# Redesigning a minibinder for a DUF2059 protein

The target is a DUF2059 domain-containing protein from Cytophagales: MKYFWILTVGLALTAPLAQAQSTTPATGGAPAPAVPISAGQRKAAEELLTAANSEQNLAVTIDRMLASQIEQNPGMKAVEPEMRAYITKYMSWSAMKEDMVQLYAREFTEKELKELAKFYQTPIGRKTIEKMPQLMGASMEIGQRRMQEHLPELQQAIAEKMKTQAPTDVK

The starting binder has 67 residues: GITKEELERMRDEFRDYLERAHNGQLLAIAIHRGALSDEEFDRVTRRFQKLLQQIMDIFNENIPKLP

Co-folded model of the target and the binder:
Amino acid sequence: MKYFWILTVGLALTAPLAQAQSTTPATGGAPAPAVPISAGQRKAAEELLTAANSEQNLAVTIDRMLASQIEQNPGMKAVEPEMRAYITKYMSWSAMKEDMVQLYAREFTEKELKELAKFYQTPIGRKTIEKMPQLMGASMEIGQRRMQEHLPELQQAIAEKMKTQAPTDVK
Amino acid sequence: GITKEELERMRDEFRDYLERAHNGQLLAIAIHRGALSDEEFDRVTRRFQKLLQQIMDIFNENIPKLP
């Protein structure tokens, strides 16, 4: 499915953050040029990401995702140590921190990163950090509920497609 | 027309997409915003697993109807 690979890149790492932190329209469709990262820009991005994220939060989430996978697919328990080692090696905070710092530094200047960090230290900024995970989780549940409520429509669409795709008759 | 193999492939690709989107959103929240509480994580995950199974059932009910 050619459409499938486009959707698999659709991890929403940027969309919820962009809506919460950006009031400007996206720049034109051209890719951003490579931007050298200054020491100040790096430090500002690290401080921003530390304020909004922690090694503990990611580690807990990974542990629970693995447990859920094994619960759904008990055969995977036999390879849990190998799966955990792989994920820890490449998706722990220590493994991803530099990539996340560069991601933010490519989108924001040092001044903007400092302004965001100051915002998150205000009372409303701290409330935003506290509430945003809950709001995003609730948004996931809303989407899941809406899909569940409309499953009969999906079933009908597939059934209709199959009626119009009957095999060629042998005469 | 659509074959049994094609519908099976679509089912498997859609499952894969939904699982990656769900897991990716959980990781994105953890990286950028903070971890969900235990209650929130369990509720979101159980709802997803139920929804995913219902979608797979729709495909699996129709696949045997193809020659």
């Amino acid at each position: 499915m050619k459409y499938f690979w486009i959707l698999t890149v659709g991890l929403a790492l940027t969309a919820p953050l962009a809506q919460a932190q950006s009031t400007t329209p996206a720049t034109g469709g051209a890719p951003a040029p490579a931007v050298p990262i200054s020491a100040g820009q790096r430090k500002a991005a690290e401080e921003l990401l530390t304020a909004a994220n922690s090694e503990q939060n990611l580690a807990v989430t990974i542990d629970r995702m693995l447990a859920s996978q094994i619960e759904q697919n008990p055969g995977m328990k036999a390879v849990e140590p190998e799966m955990r080692a792989y994920i820890t090696k490449y998706m722990s905070w220590s493994a991803m921190k530099e990539d996340m710092v560069q991601l933010y530094a490519r989108e924001f200047t040092e001044k903007e990163l400092k302004e965001l960090a100051k915002f998150y230290q205000t009372p409303i900024g701290r409330k935003t950090i506290e509430k945003m995970p809950q709001l995003m989780g609730a948004s996931m549940e809303i989407g899941q509920r809406r899909m569940q409520e409309h499953l009969p429509e999906l079933q009908q669409a597939i059934a209709e497609k199959m009626k119009t795709q009957a095999p060629t008759d042998v005469k | 027309g659509i074959t049994k193999e094609e519908l099976e492939r679509m089912r498997d690709e859609f499952r894969d997409y939904l699982e990656r989107a769900h897991n990716g959103q959980l990781l994105a929240i953890a990286i950028h915003r903070g971890a969900l509480s235990d209650e929130e994580f369990d509720r979101v995950t159980r709802r997803f697993q139920k929804l995913l199974q219902q979608i797979m059932d729709i495909f699996n009910e129709n696949i045997p109807k193809l020659p």

The site is largely helical and rich in methionine. The binder's first helix lies against target residues including Met65, Met91 and Met140, while its second runs along the target from Gln134 to Met162.

All structures and effects here come from computer prediction rather than measurement. Each round changes the parent, the best design so far.

## Round 1: R47S

Problem: Is R47S predicted to bind worse than the parent?

Solution: No, it is equivalent. In the binder's second helix, Arg47 packs against target Glu141 and forms a salt bridge with it. Serine instead hydrogen-bonds to target Gln144, which loses its bond to the backbone of binder Val44. The salt bridge seems dispensable, but the parent stays.

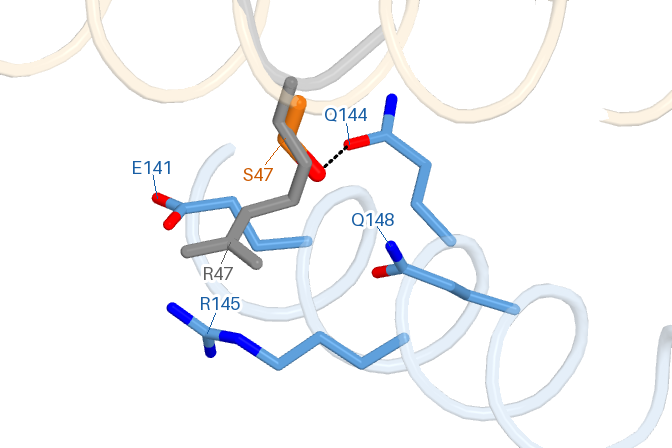
R47S near target Glu141 and Gln144, with the old side chain gray, the new one orange and target residues blue. These views use one predicted model apiece and draw its polar contacts as dashes; the discussion ignores those that don't recur across predictions.

## Round 2: F41M

Problem: You need predicted binding at least as good as the parent's. Does F41M clear that bar?

Solution: Yes, it matches it. Phe41, in the second helix, rests on target Arg64 and Met65, whereas methionine reaches only Arg64. An aromatic ring appears optional here. The parent is retained.

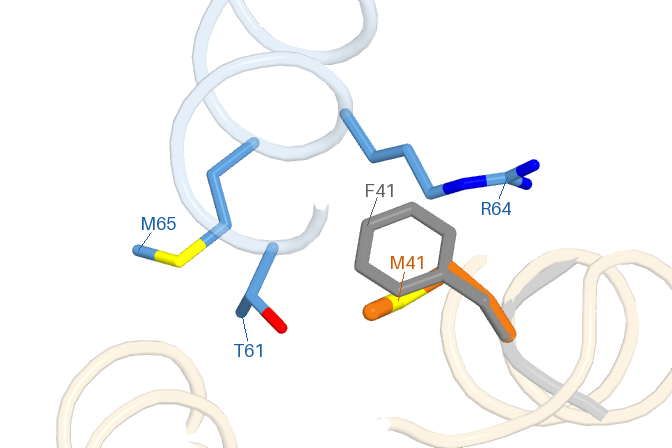
F41M with target Thr61, Arg64 and Met65.

## Round 3: H22F and D38P

Problem: After H22F and D38P, how well does the binder bind?

Solution: Probably about as well as before. In the first helix, phenylalanine takes over histidine's contact with target Met140. At the start of the second, where proline is often tolerated, Pro38 trades a salt bridge to target Arg64 for simple packing. Neither change is kept.

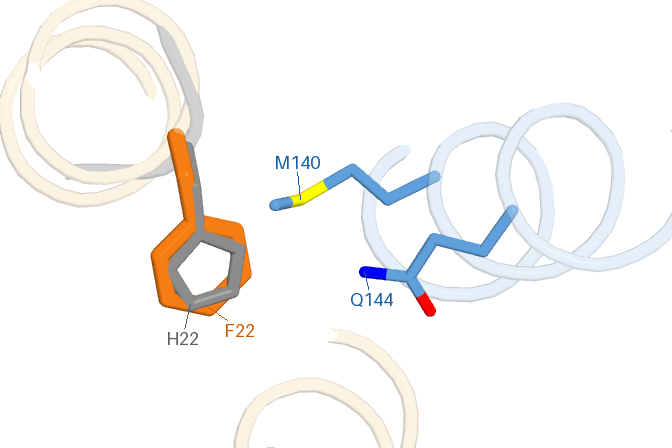
H22F with target Met140 and Gln144.

## Round 4: Q49L and N62V

Problem: Judge Q49L with N62V: does predicted binding drop?

Solution: Yes, it drops sharply. In the parent's second helix, Gln49 touches target Gln72, and Asn62 touches target Ile158 and Met162. Both replacements are nonpolar, but the variant cannot be placed reliably, and neither change can be singled out. Both are discarded.

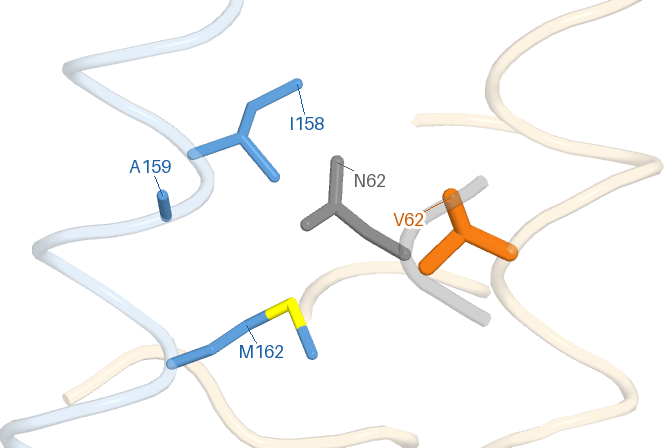
N62V overlaid on the parent's pose, with target Ile158, Ala159 and Met162.

## Round 5: R33A

Problem: Is R33A expected to bind worse than the parent?

Solution: No, it is better. At the end of the first helix, alanine preserves arginine's contacts with target Met132 and Pro133. This nonpolar patch may prefer a methyl group to a long, charged chain. R33A joins the parent.

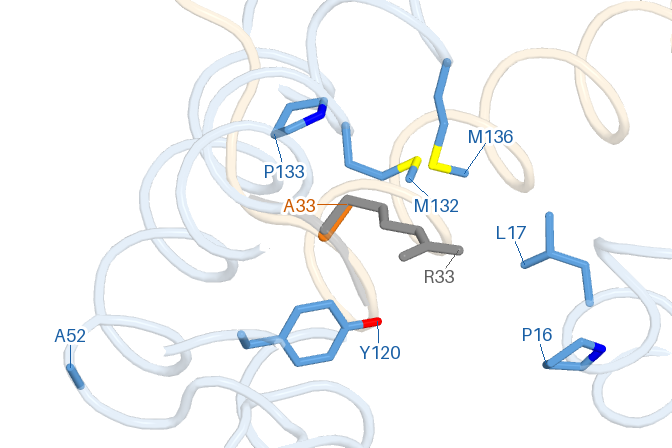
R33A with target residues including Met132, Pro133 and Met136.

## Round 6: N23G and R47S

Problem: Does combining N23G and R47S at least equal the parent's predicted binding?

Solution: Yes, and surpasses it. Asn23, in the first helix, packs against target Met65, while glycine only grazes Met65 and Trp5. Ser47 again swaps target Glu141 for a hydrogen bond to Gln144. R47S was neutral earlier, hinting that removing the polar asparagine helps, but N23G is never tested alone. Both changes carry forward.

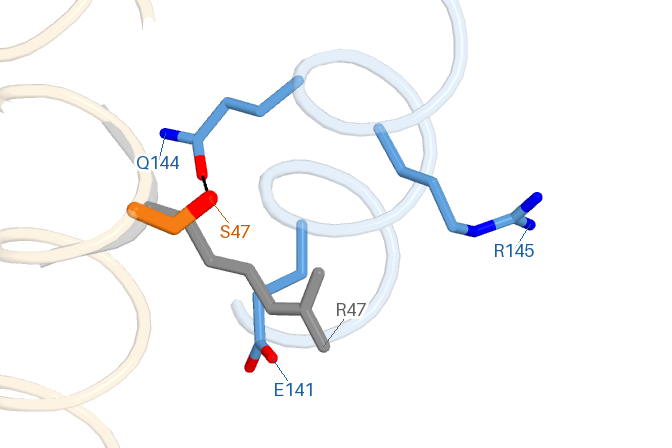
R47S with target Glu141, Gln144 and Arg145.

## Round 7: L27Q

Problem: How well does the binder bind after L27Q?

Solution: Probably less well than before. Leu27, in the first helix, nestles against target Met65 and Met91. Glutamine leaves both and touches Leu58 instead, suggesting that a polar amide suits this oily pocket poorly. Leucine stays.

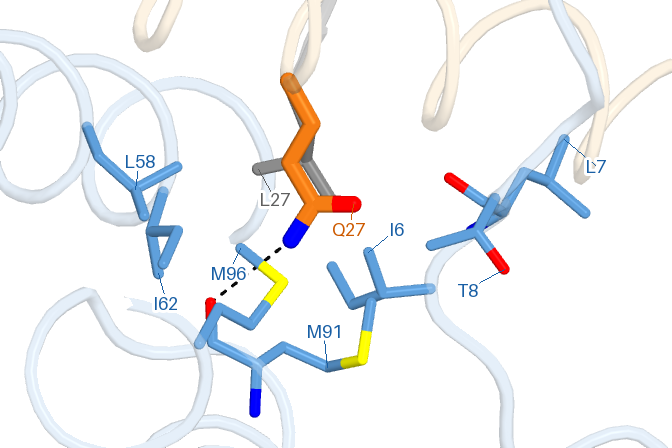
L27Q with target residues including Leu58, Met91 and Met96.

## Round 8: Q54N

Problem: Does predicted binding fall with Q54N?

Solution: No, it holds steady. In the second helix, the shorter amide loses packing against target Gln148 but keeps its hydrogen bond there and its contact with Leu151, which may be enough. The parent is unchanged.

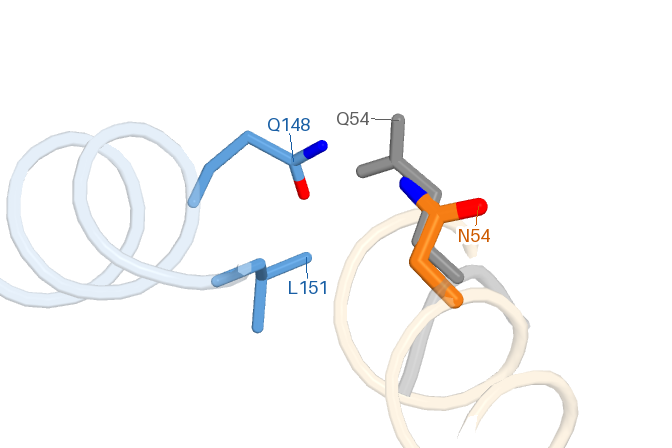
Q54N with target Gln148 and Leu151.

## Round 9: F59D

Problem: Is F59D predicted to bind worse than the parent?

Solution: Yes, far worse. Phe59, late in the second helix, lies against target Ile158. With aspartate, no dependable placement emerges, plausibly because a small, charged group cannot replace a broad hydrophobic ring. Phenylalanine stays.

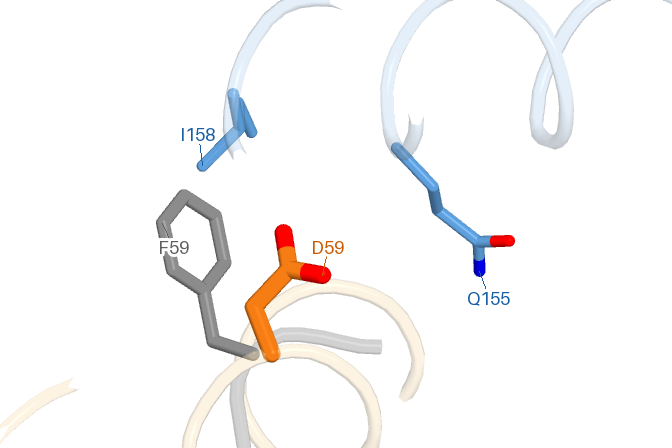
F59D with target Gln155 and Ile158.

## Round 10: L51Q

Problem: Does L51Q reach the parent's level of predicted binding?

Solution: No, it falls far short. Midway along the second helix, Leu51 fits among target Gln144, Met147, Gln148 and Leu151. Glutamine hydrogen-bonds to the Gln144 backbone but loses Gln148 and Leu151. One polar bond apparently cannot repay the lost hydrophobic packing, and the change is rejected.

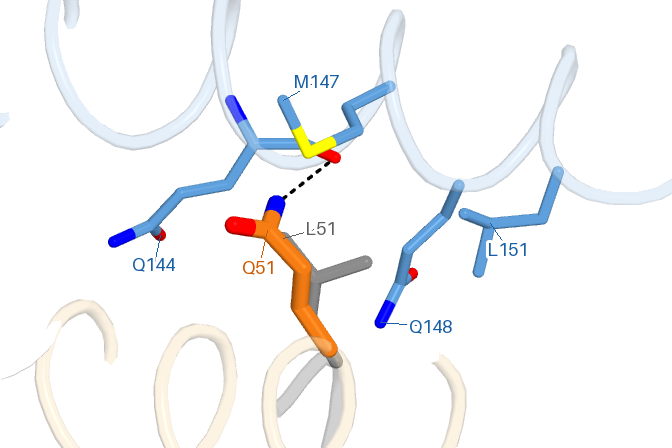
L51Q with target Gln144, Met147, Gln148 and Leu151.

## Round 11: L27Y

Problem: After L27Y, how well does the binder bind?

Solution: Probably better than before. Tyrosine keeps leucine's contacts with target Met65 and Met91, adds Leu58, and hydrogen-bonds to the Met91 backbone. Nearby, binder Ile31 gains target Trp93, although binder Leu26 loses Met65. Unlike glutamine, tyrosine seems to fill the pocket with nonpolar surface while satisfying its polar tip. L27Y joins the parent.

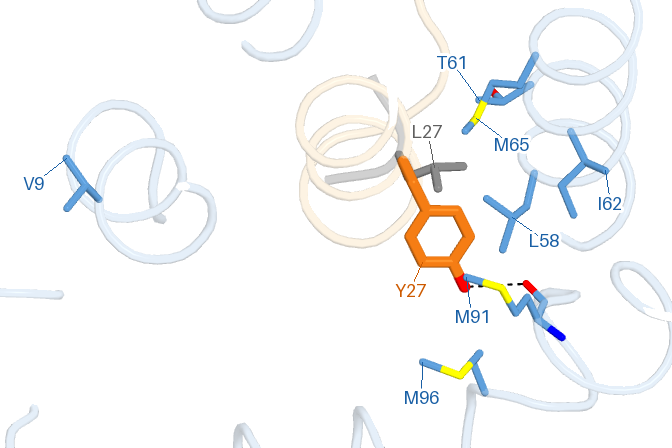
L27Y with target residues including Leu58, Met65 and Met91.

## Round 12: N62E

Problem: Judge N62E: does predicted binding drop?

Solution: Yes, it drops. Binder Asn62 now hydrogen-bonds to target Gln155 and touches Ile158 and Met162. Glutamate keeps the first two partners but loses Met162, perhaps because its charge suits that nonpolar neighbor poorly. Binder Tyr27 also slips away from target Met65. Asparagine stays.

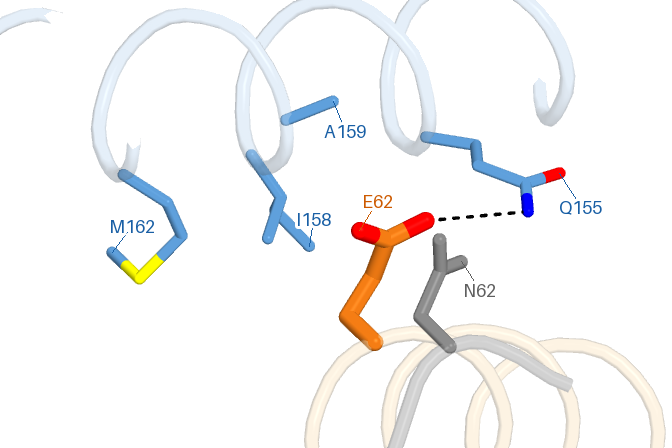
N62E with target Gln155, Ile158, Ala159 and Met162.

## Round 13: L7E

Problem: Is L7E expected to bind worse than the parent?

Solution: Yes, much worse. Leu7, early in the first helix, only brushes target Ile158 and Met162, yet glutamate leaves the complex without a trustworthy arrangement. Such light contacts do not explain the loss, though leucine may support the binder's own fold. The change is dropped.

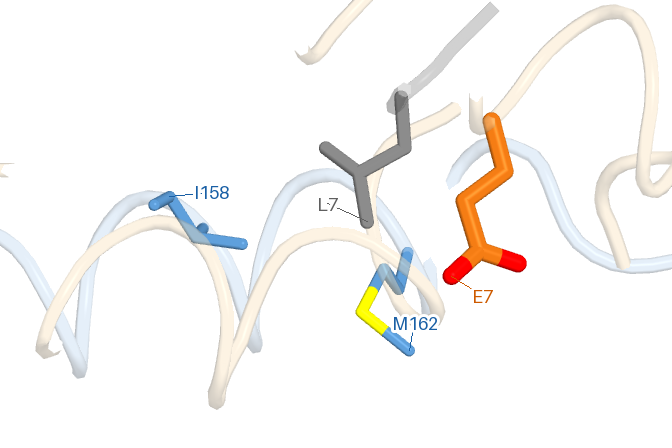
L7E overlaid on the parent's pose, with target Ile158 and Met162.

## Round 14: Y27L and F48D

Problem: You need predicted binding no weaker than the parent's. Do Y27L and F48D together deliver it?

Solution: No, they fall far short. Binder Leu27 keeps target Met65 and Met91 and gains Val9 and Leu13, but gives up Leu58 and the backbone hydrogen bond. Position 48, in the second helix, hardly meets target Gln144 with either side chain. Undoing round 11 probably costs something, and aspartate may disturb the binder's core, but their shares are unknown. Neither is kept.

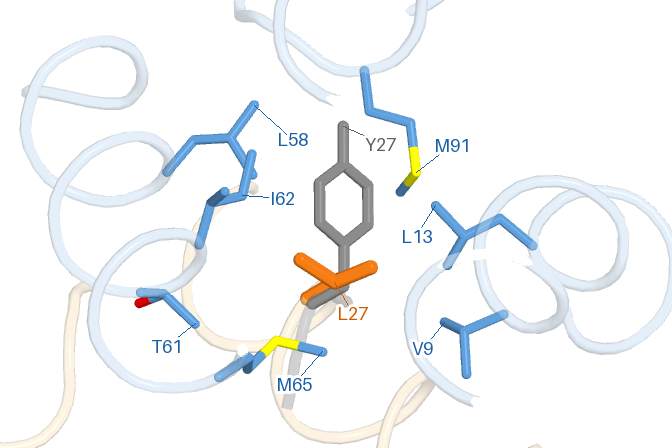
Y27L with target residues including Leu58, Met65 and Met91.

## Round 15: L26I

Problem: With L26I, how well does the binder bind?

Solution: Probably about as well as before. In the first helix, isoleucine holds leucine's contact with target Met140 and adds Met65. Either branched hydrophobic side chain seems to serve, and the parent stays.

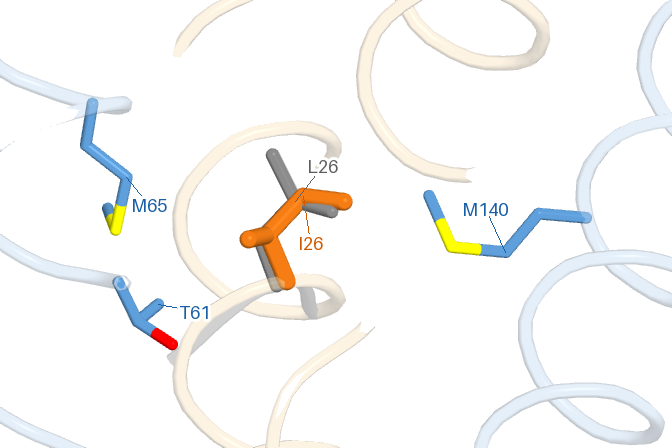
L26I with target Thr61, Met65 and Met140.

## Round 16: N62S

Problem: Does N62S lower predicted binding?

Solution: No, it holds steady. Binder Ser62 loses target Gln155 and Ile158 but retains Met162, the reverse of glutamate. This suggests that a compact, neutral residue beside Met162 matters more than the hydrogen bond. The parent keeps asparagine.

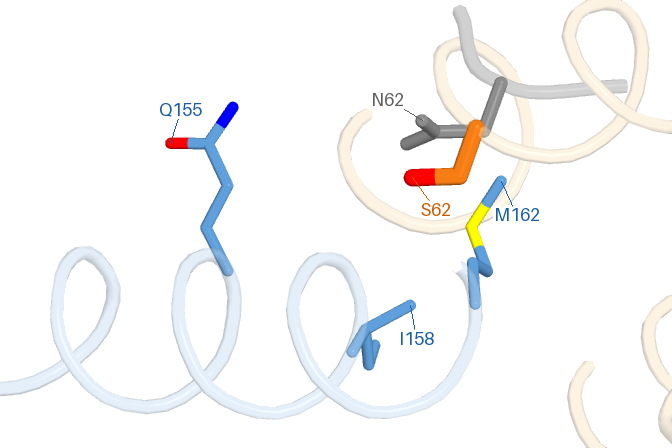
N62S with target Gln155, Ile158 and Met162.

## Round 17: F59M

Problem: Is F59M predicted to bind worse than the parent?

Solution: Yes, far worse. Replacing binder Phe59, which rests on target Ile158, again leaves no reliable placement. Methionine is nonpolar, so charge alone seems not to explain round 9. The ring's size and rigidity may be needed, and phenylalanine stays.

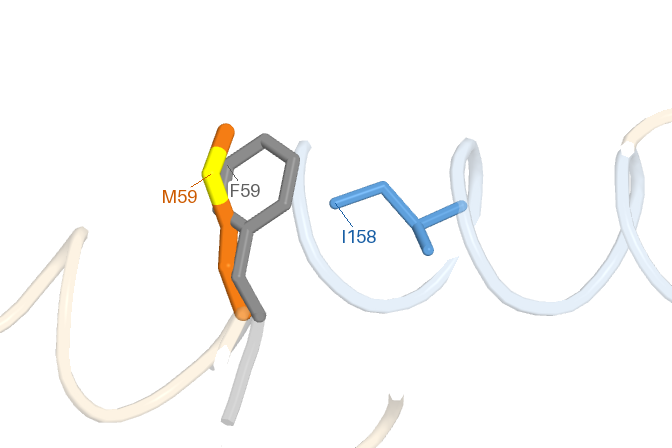
F59M overlaid on the parent's pose, with target Ile158.

## The resulting design

The best design comes from round 11 and carries N23G, L27Y, R33A and R47S. It has a confidently modelled interface and is predicted to bind far better than the start.

Its sequence is: GITKEELERMRDEFRDYLERAHGGQLYAIAIHAGALSDEEFDRVTRSFQKLLQQIMDIFNENIPKLP

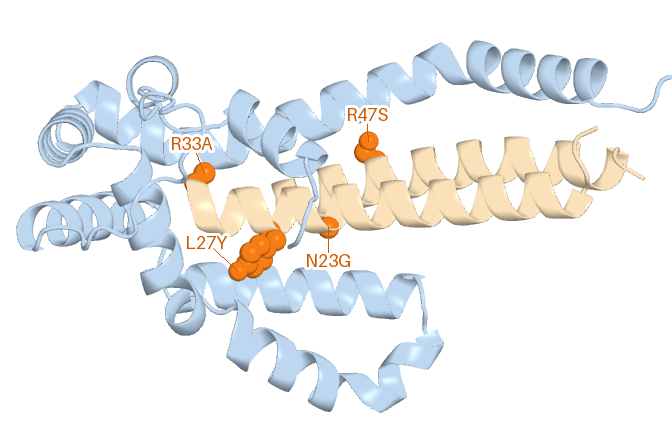
The whole final complex, with the target pale blue, the binder pale orange and side chains that differ from the start as orange spheres.

## What this target wants

The predictions favor hydrophobic anchors on both binder helices. Tyr27 fills the pocket of target Leu58, Met65 and Met91 and bonds to its backbone. Leu51 packs against target Met147 and Leu151, and position 59 needs its phenylalanine against target Ile158. Binder Ile29, Ile31, Ile55 and Ile58 extend this surface, though they go untested.

Elsewhere, the predictions favor alanine at binder position 33, glycine at 23 together with serine at 47, and neutral asparagine or serine at 62. Positions 26, 41 and 54 accept similar side chains, and the salt bridges from 38 and 47 appear optional.

The changes to avoid are glutamine at binder positions 27 and 51, aspartate or methionine at 59, and glutamate at 7 or 62. The pairs Q49L with N62V and Y27L with F48D are also strongly disfavored. As Leu7 suggests, a hydrophobic residue can matter even when it scarcely meets the target.